User: The target is a 2Fe-2S ferredoxin-type domain-containing protein from Bacteriovoracales.

Target sequence: MWQIKVKGLASGKVWTFGIQSDQLRTDILSFLRAQGLPIASSCSGKGQCEKCVFNESNLSCREWVKNWVGKEITFTYL

Starting nanobody, numbered sequentially: EVQLVESGGGVVQPGGSLRLSCVASRIGYILNAIAWYRQTPGNQRDWLATITTYGMTDYADSVKGRFTVSRDNAKNTVYLQMNSLRPEDTALYYCRDILKGYWGQGTLVTVSS

Backbone model:
Amino acid sequence: MWQIKVKGLASGKVWTFGIQSDQLRTDILSFLRAQGLPIASSCSGKGQCEKCVFNESNLSCREWVKNWVGKEITFTYL
Amino acid sequence: EVQLVESGGGVVQPGGSLRLSCVASRIGYILNAIAWYRQTPGNQRDWLATITTYGMTDYADSVKGRFTVSRDNAKNTVYLQMNSLRPEDTALYYCRDILKGYWGQGTLVTVSS
Repeated sequence: MWQIKVKGLASGKVWTFGIQSDQLRTDILSFLRAQGLPIASSCSGKGQCEKCVFNESNLSCREWVKNWVGKEITFTYL
Repeated sequence: EVQLVESGGGVVQPGGSLRLSCVASRIGYILNAIAWYRQTPGNQRDWLATITTYGMTDYADSVKGRFTVSRDNAKNTVYLQMNSLRPEDTALYYCRDILKGYWGQGTLVTVSS
């Protein structure tokens, strides 16, 4: 089973989410919001979203889940 | 209890084109990330293409350059444009909401002279 770890710097919380095989083929933002994380979504498909940035520079609406399996991603404002 | 509904399948000659549509059965259900699959008898469903909620797309190598996935959010509809169709594209085509796991019943595409 594939997994992804999420760390929120503001809260100090860590989450681990399991990933089903077809979920590999969606974006990080949609996946995490579907898991219930309160990540702000102002993305319009152009990739400009301050609070949906993880690891300082990655736009979660423009990153594929499959590329982050087994890695830890960190949201500053989460 | 949400069912996706595919349409647009039919019989077409090799080299022809078809456009498939994917909608939700429940009024008010907003489509999320949608993937297209196809299945031939006796085989597992093969992934073809995905369009994310935010419009990123990806394709299987077997259809890249021939198939295009798109969405019209005002109509809450996802499309699969299939060009340069070949006999091996004959299959039952499904859409799936990959965040919720919902499937459609499928639409049959037959490519035959």

Reply: The structures and binding effects here are computed, not measured, and may be mistaken.

User: Quick question: does T50H make the nanobody bind better?

Reply: No, it is predicted to bind far worse. T50 in CDR2 rests against target R25, and with histidine there the nanobody finds no reliable placement. The ring may be too bulky. The starting design remains the current lead.

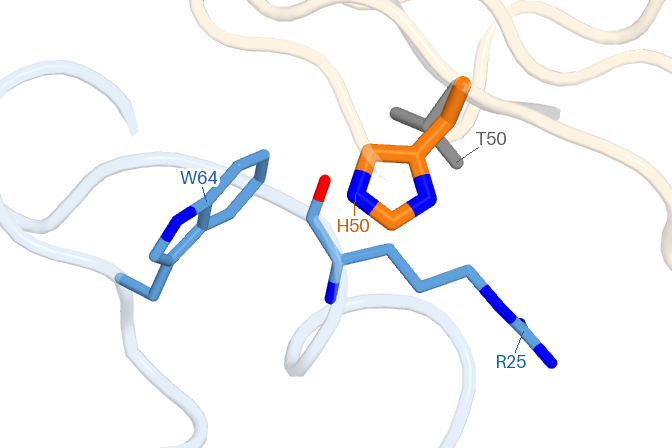
T50H with target R25 and W64, showing the old side chain in gray, the new in orange and target residues in blue. The close-ups each come from a single predicted structure, whose polar contacts are dashed; the text follows the consensus of the predictions, so the two can differ.

User: True or false: A33Y/T53Y/D58Q strengthens binding.

Reply: False; predicted binding gets much weaker. In the current lead, A33 in CDR1 grazes target T26, while in CDR2, T53 hydrogen-bonds to target S30 and D58 forms a salt bridge with target K66. The mutant has no dependable bound structure. Crowding or the lost charge could be responsible.

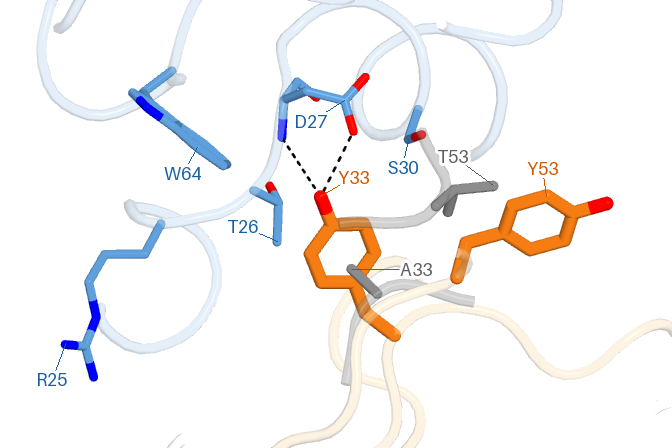
A33Y and T53Y with target T26, D27 and S30.

User: Does T50I/Y54N/D58G impair binding?

Reply: Yes, modelled binding is severely impaired. Y54 in CDR2 lies against target D27, L29, C43 and C61. The mutant gives up that ring and the charge at 58, while also changing the residue beside target R25. No convincing complex emerges, and the three effects cannot be separated.

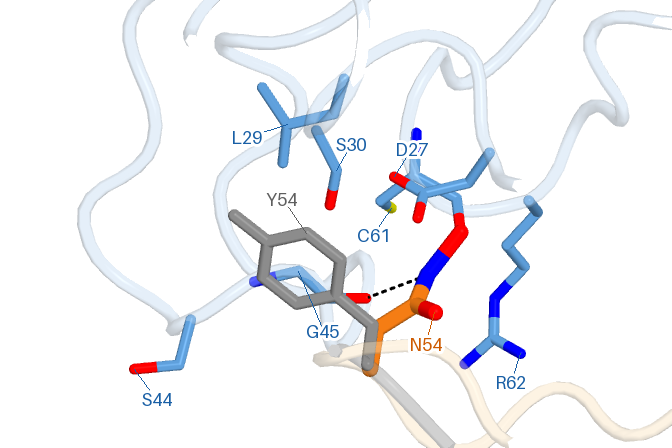
Y54N with target D27, L29 and C61.

User: Does the T52E mutant lose affinity?

Reply: Yes, it is predicted to lose affinity. T52 in CDR2 touches target T26, D27 and W64. Glutamate keeps the latter two contacts but brings a negative charge close to D27. Repulsion probably outweighs a new contact between binder I98 and target R25.

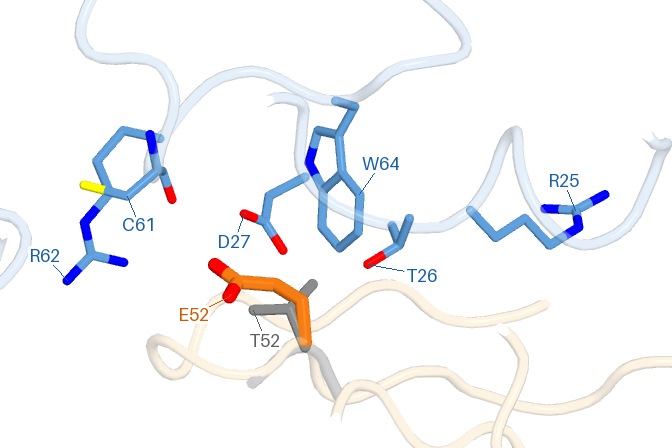
T52E with target T26, D27 and W64.

User: Does A33S make it bind better?

Reply: Yes, predicted binding goes up. Where alanine only brushes target T26, serine hydrogen-bonds to it, suggesting that a small hydroxyl side chain suits this spot. Target R25 also trades its contact with binder T50 for one with I98. This mutant becomes the current lead.

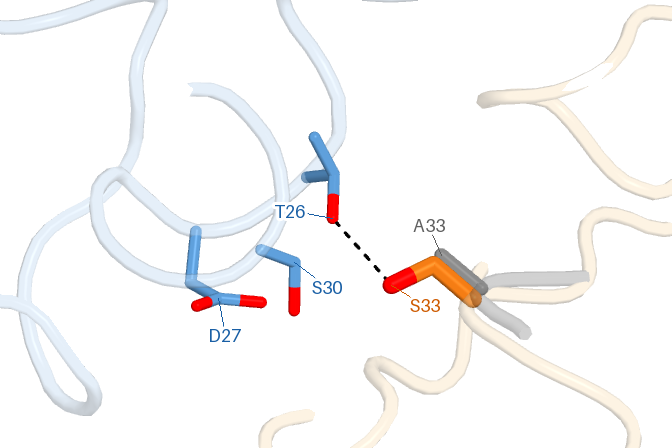
A33S with target T26, D27 and S30.

User: True or false: S33T/R96Y strengthens binding.

Reply: True, computed binding improves. Threonine keeps the hydrogen bond to target T26 and, with its extra methyl group, adds packing. In CDR3, tyrosine replaces arginine's salt bridge to target D22 with a hydrogen bond and close contact. Elsewhere, binder N32 bonds to target S30 and binder I98 reaches target Q23, while binder T52 leaves target T26. Neither substitution can take sole credit, and both enter the current lead.

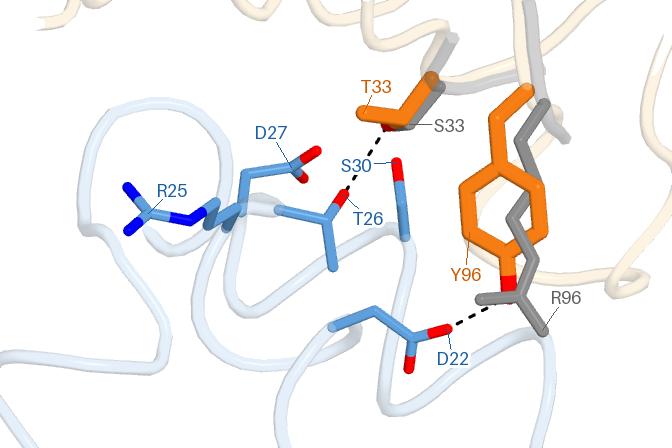
S33T/R96Y with target D22, T26 and S30.

User: Does Y54G/D58E impair binding?

Reply: Yes, binding is expected to suffer. Glycine loses the ring's contacts with target D27, L29 and C61 and merely skims R62. Binder E58 keeps target W64 and K66 and adds a salt bridge to R25, so the missing ring seems the likelier cause.

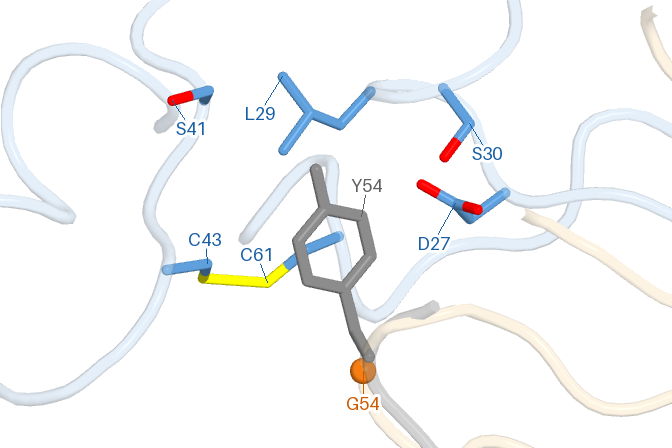
Y54G with target D27, L29 and C61.

User: Does the T52I/D58Y/L99Y mutant lose affinity?

Reply: Yes, predicted affinity falls sharply. In the current lead, T52 meets target D27 and W64, D58 pairs with target K66, and L99 in CDR3 leans on target S30 and A34. All three replacements are larger and one removes a charge, but the mutant's placement is too uncertain to show which matters.

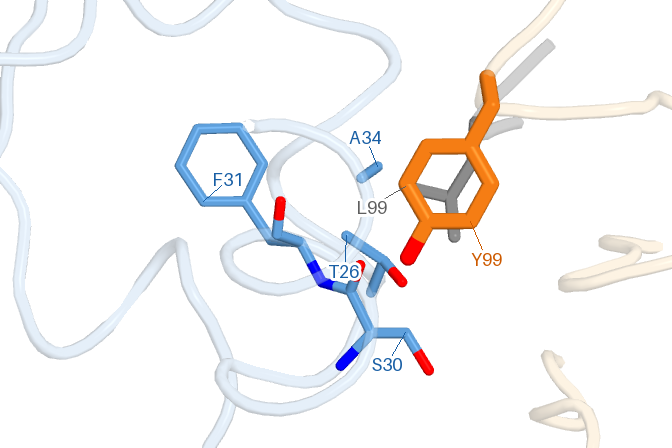
L99Y with target S30, F31 and A34.

User: Does I30R/T53Q/L99I make it bind better?

Reply: Yes, modelled binding goes up. T53 has no stable contact in the current lead, whereas the longer glutamine hydrogen-bonds to target S30, which loses its bond to binder N32. Isoleucine at 99 keeps target S30 and shifts from A34 to T26. Binder position 30 in CDR1 makes no consistent contact either way. The changes at 53 and 99 plausibly explain the gain, though neither is tested alone. All three join the current lead.

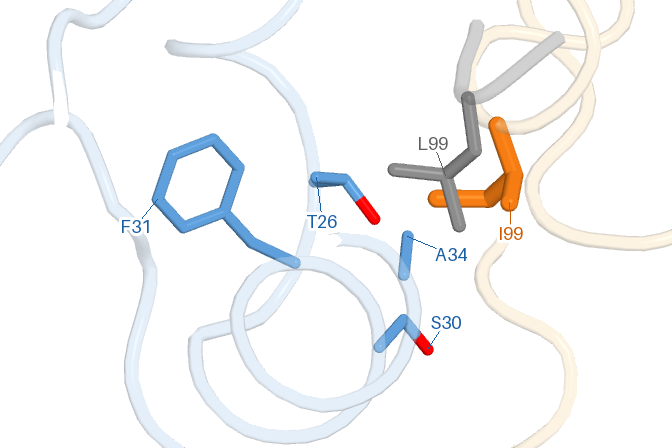
L99I with target T26, S30 and A34.

User: True or false: D58E/Y96N strengthens binding.

Reply: False; predicted binding gets weaker. Glutamate at 58 preserves the contacts with target W64 and K66, but the short asparagine at 96 loses tyrosine's hold on target D22. That points toward position 96, without clearing D58E.

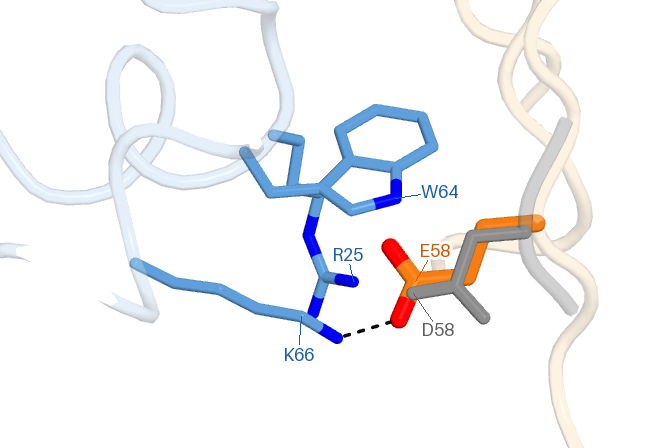
D58E with target R25, W64 and K66.

User: Does Y54P/T57S impair binding?

Reply: Yes, computed binding is impaired. Proline touches target S44 instead of D27, L29 and C61, and binder M56 also loses target D27. Position 57 in CDR2 hardly reaches target W64 with either side chain. A new hydrogen bond from binder T50 to the backbone of target R25 apparently cannot make up for the ring.

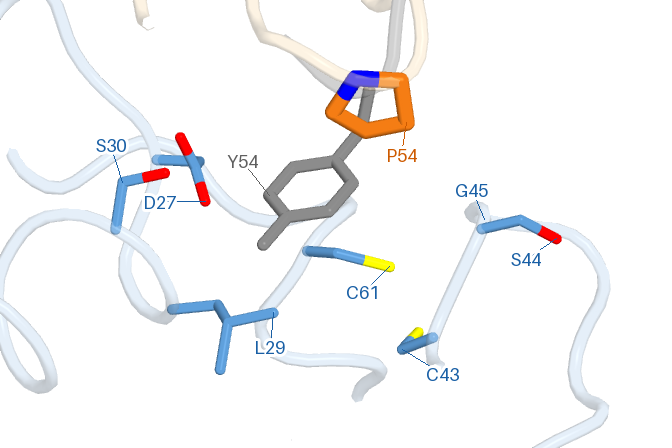
Y54P with target D27, L29, S44 and C61.

User: Does the T52N/M56K mutant lose affinity?

Reply: No, predicted affinity is preserved. Asparagine gives up target W64 but hydrogen-bonds to D27 and the backbone of C61, and binder T50 bonds to the backbone of target R25. However, lysine at 56 in CDR2 puts a positive charge near target R62, and binder positions 54 and 56 both lose target D27. Gains and costs may cancel, and the current lead stays.

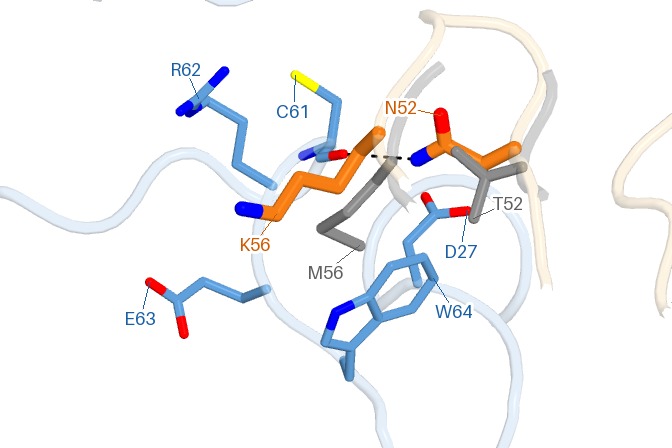
T52N/M56K with target D27, C61, R62 and W64.

User: Does I98L/I99Y make it bind better?

Reply: No, it is expected to bind far worse. The two CDR3 isoleucines together cover target R25, T26 and S30. Leucine makes only glancing contacts, tyrosine moves to target A34, and binder T50 loses a contact with target W64. Shape seems to matter here, beyond hydrophobicity alone.

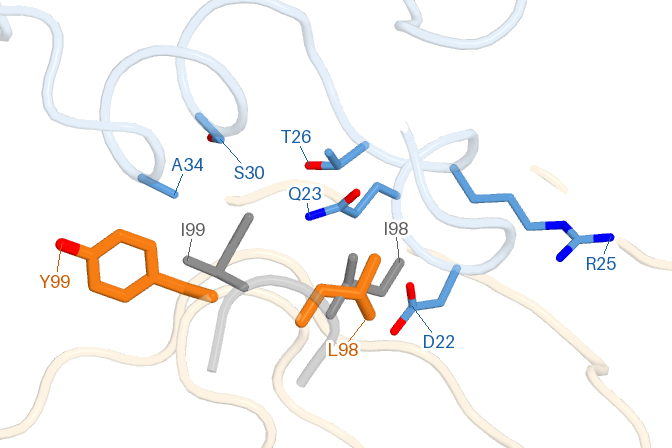
I98L/I99Y with target R25, T26, S30 and A34.

User: True or false: Y96E strengthens binding.

Reply: False; predicted binding is essentially unchanged. Glutamate still lies against target D22, but loses the hydrogen bond and puts two negative charges together. The contacts do not explain why this is tolerated. The current lead keeps Y96.

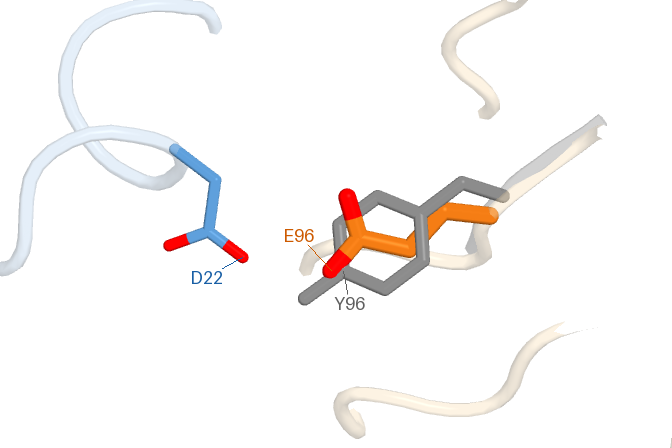
Y96E with target D22.

User: Does T33H/T57Y/I98D impair binding?

Reply: Yes, modelled binding is greatly impaired. Binder T33 and I98 both sit against target T26, while binder T57 just grazes target W64. Adding two rings and swapping a hydrophobic side chain for a charged one may disrupt that fit, but there is no trustworthy bound structure to check.

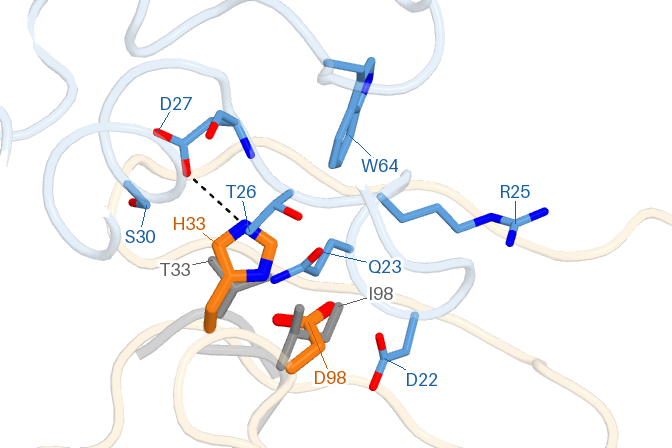
T33H and I98D with target D22, R25 and T26.

User: Does the Y96F mutant lose affinity?

Reply: No, computed affinity holds about level. Phenylalanine stays against target D22 without the hydrogen bond, suggesting that tyrosine's hydroxyl adds little. The substitution is not carried forward.

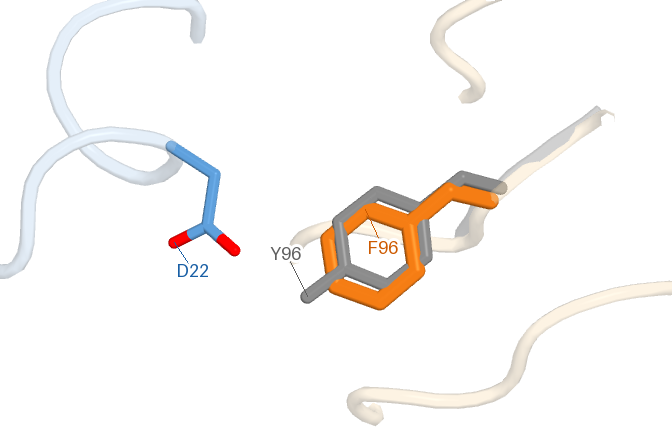
Y96F with target D22.

User: Does M56F/I98V/I99M make it bind better?

Reply: No, predicted binding is far worse. Phenylalanine keeps target R62 but exchanges D27 and W64 for G45 and C61. The shorter valine loses target R25, although binder T50 gains a bond to that residue's backbone. Methionine retains target T26 and S30. Altered packing at 56 and 98 is a plausible cause, but neither is isolated.

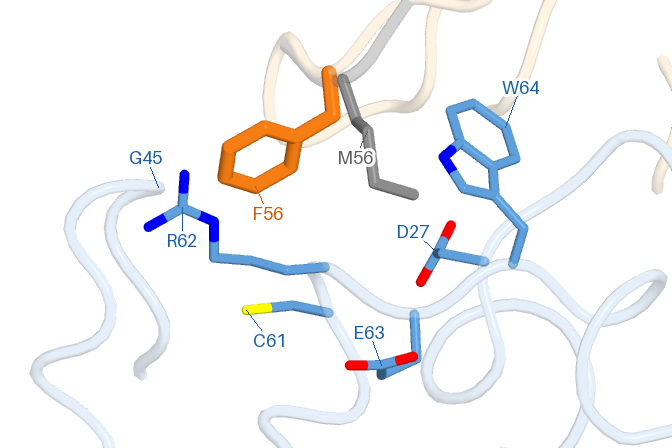
M56F with target D27, G45, C61, R62 and W64.

User: Which design comes out best overall?

Reply: The current lead, which carries I30R/A33T/T53Q/R96Y/L99I relative to the start. It is predicted to bind far better than the starting nanobody, and its interface is modelled with confidence.

Final sequence: EVQLVESGGGVVQPGGSLRLSCVASRIGYRLNTIAWYRQTPGNQRDWLATITQYGMTDYADSVKGRFTVSRDNAKNTVYLQMNSLRPEDTALYYCYDIIKGYWGQGTLVTVSS

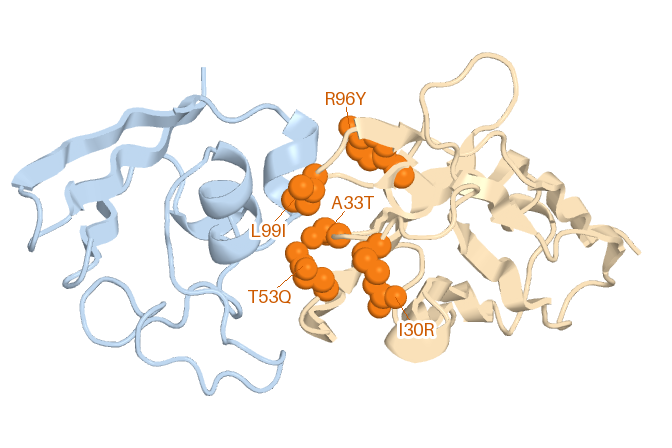
The final complex, with the target in pale blue, the binder in pale orange and side chains that differ from the start as orange spheres.

User: What does this target want from a binder?

Reply: The predictions favor a small hydroxyl side chain at binder position 33, hydrogen-bonded to target T26; serine there is the only gain traced to a single substitution. Nearby, they favor glutamine at 53 reaching target S30, and isoleucines at 98 and 99 covering target R25, T26 and S30. Binder position 96 is more permissive: tyrosine, phenylalanine and glutamate all touch target D22 and fare alike.

In CDR2, the favored design keeps Y54 against target D27, L29 and C61, M56 across target D27, R62 and W64, and D58 paired with target K66. Threonines at 50 and 52 contact target W64, and framework W47 meets target R25.

The predictions argue against histidine at 50 and a negative charge at 52, beside target D27. They also disfavor rings at 33 or 99, removing the ring at 54, and replacing binder D58 or I98, though those lessons are less certain because they come from mutants with several substitutions.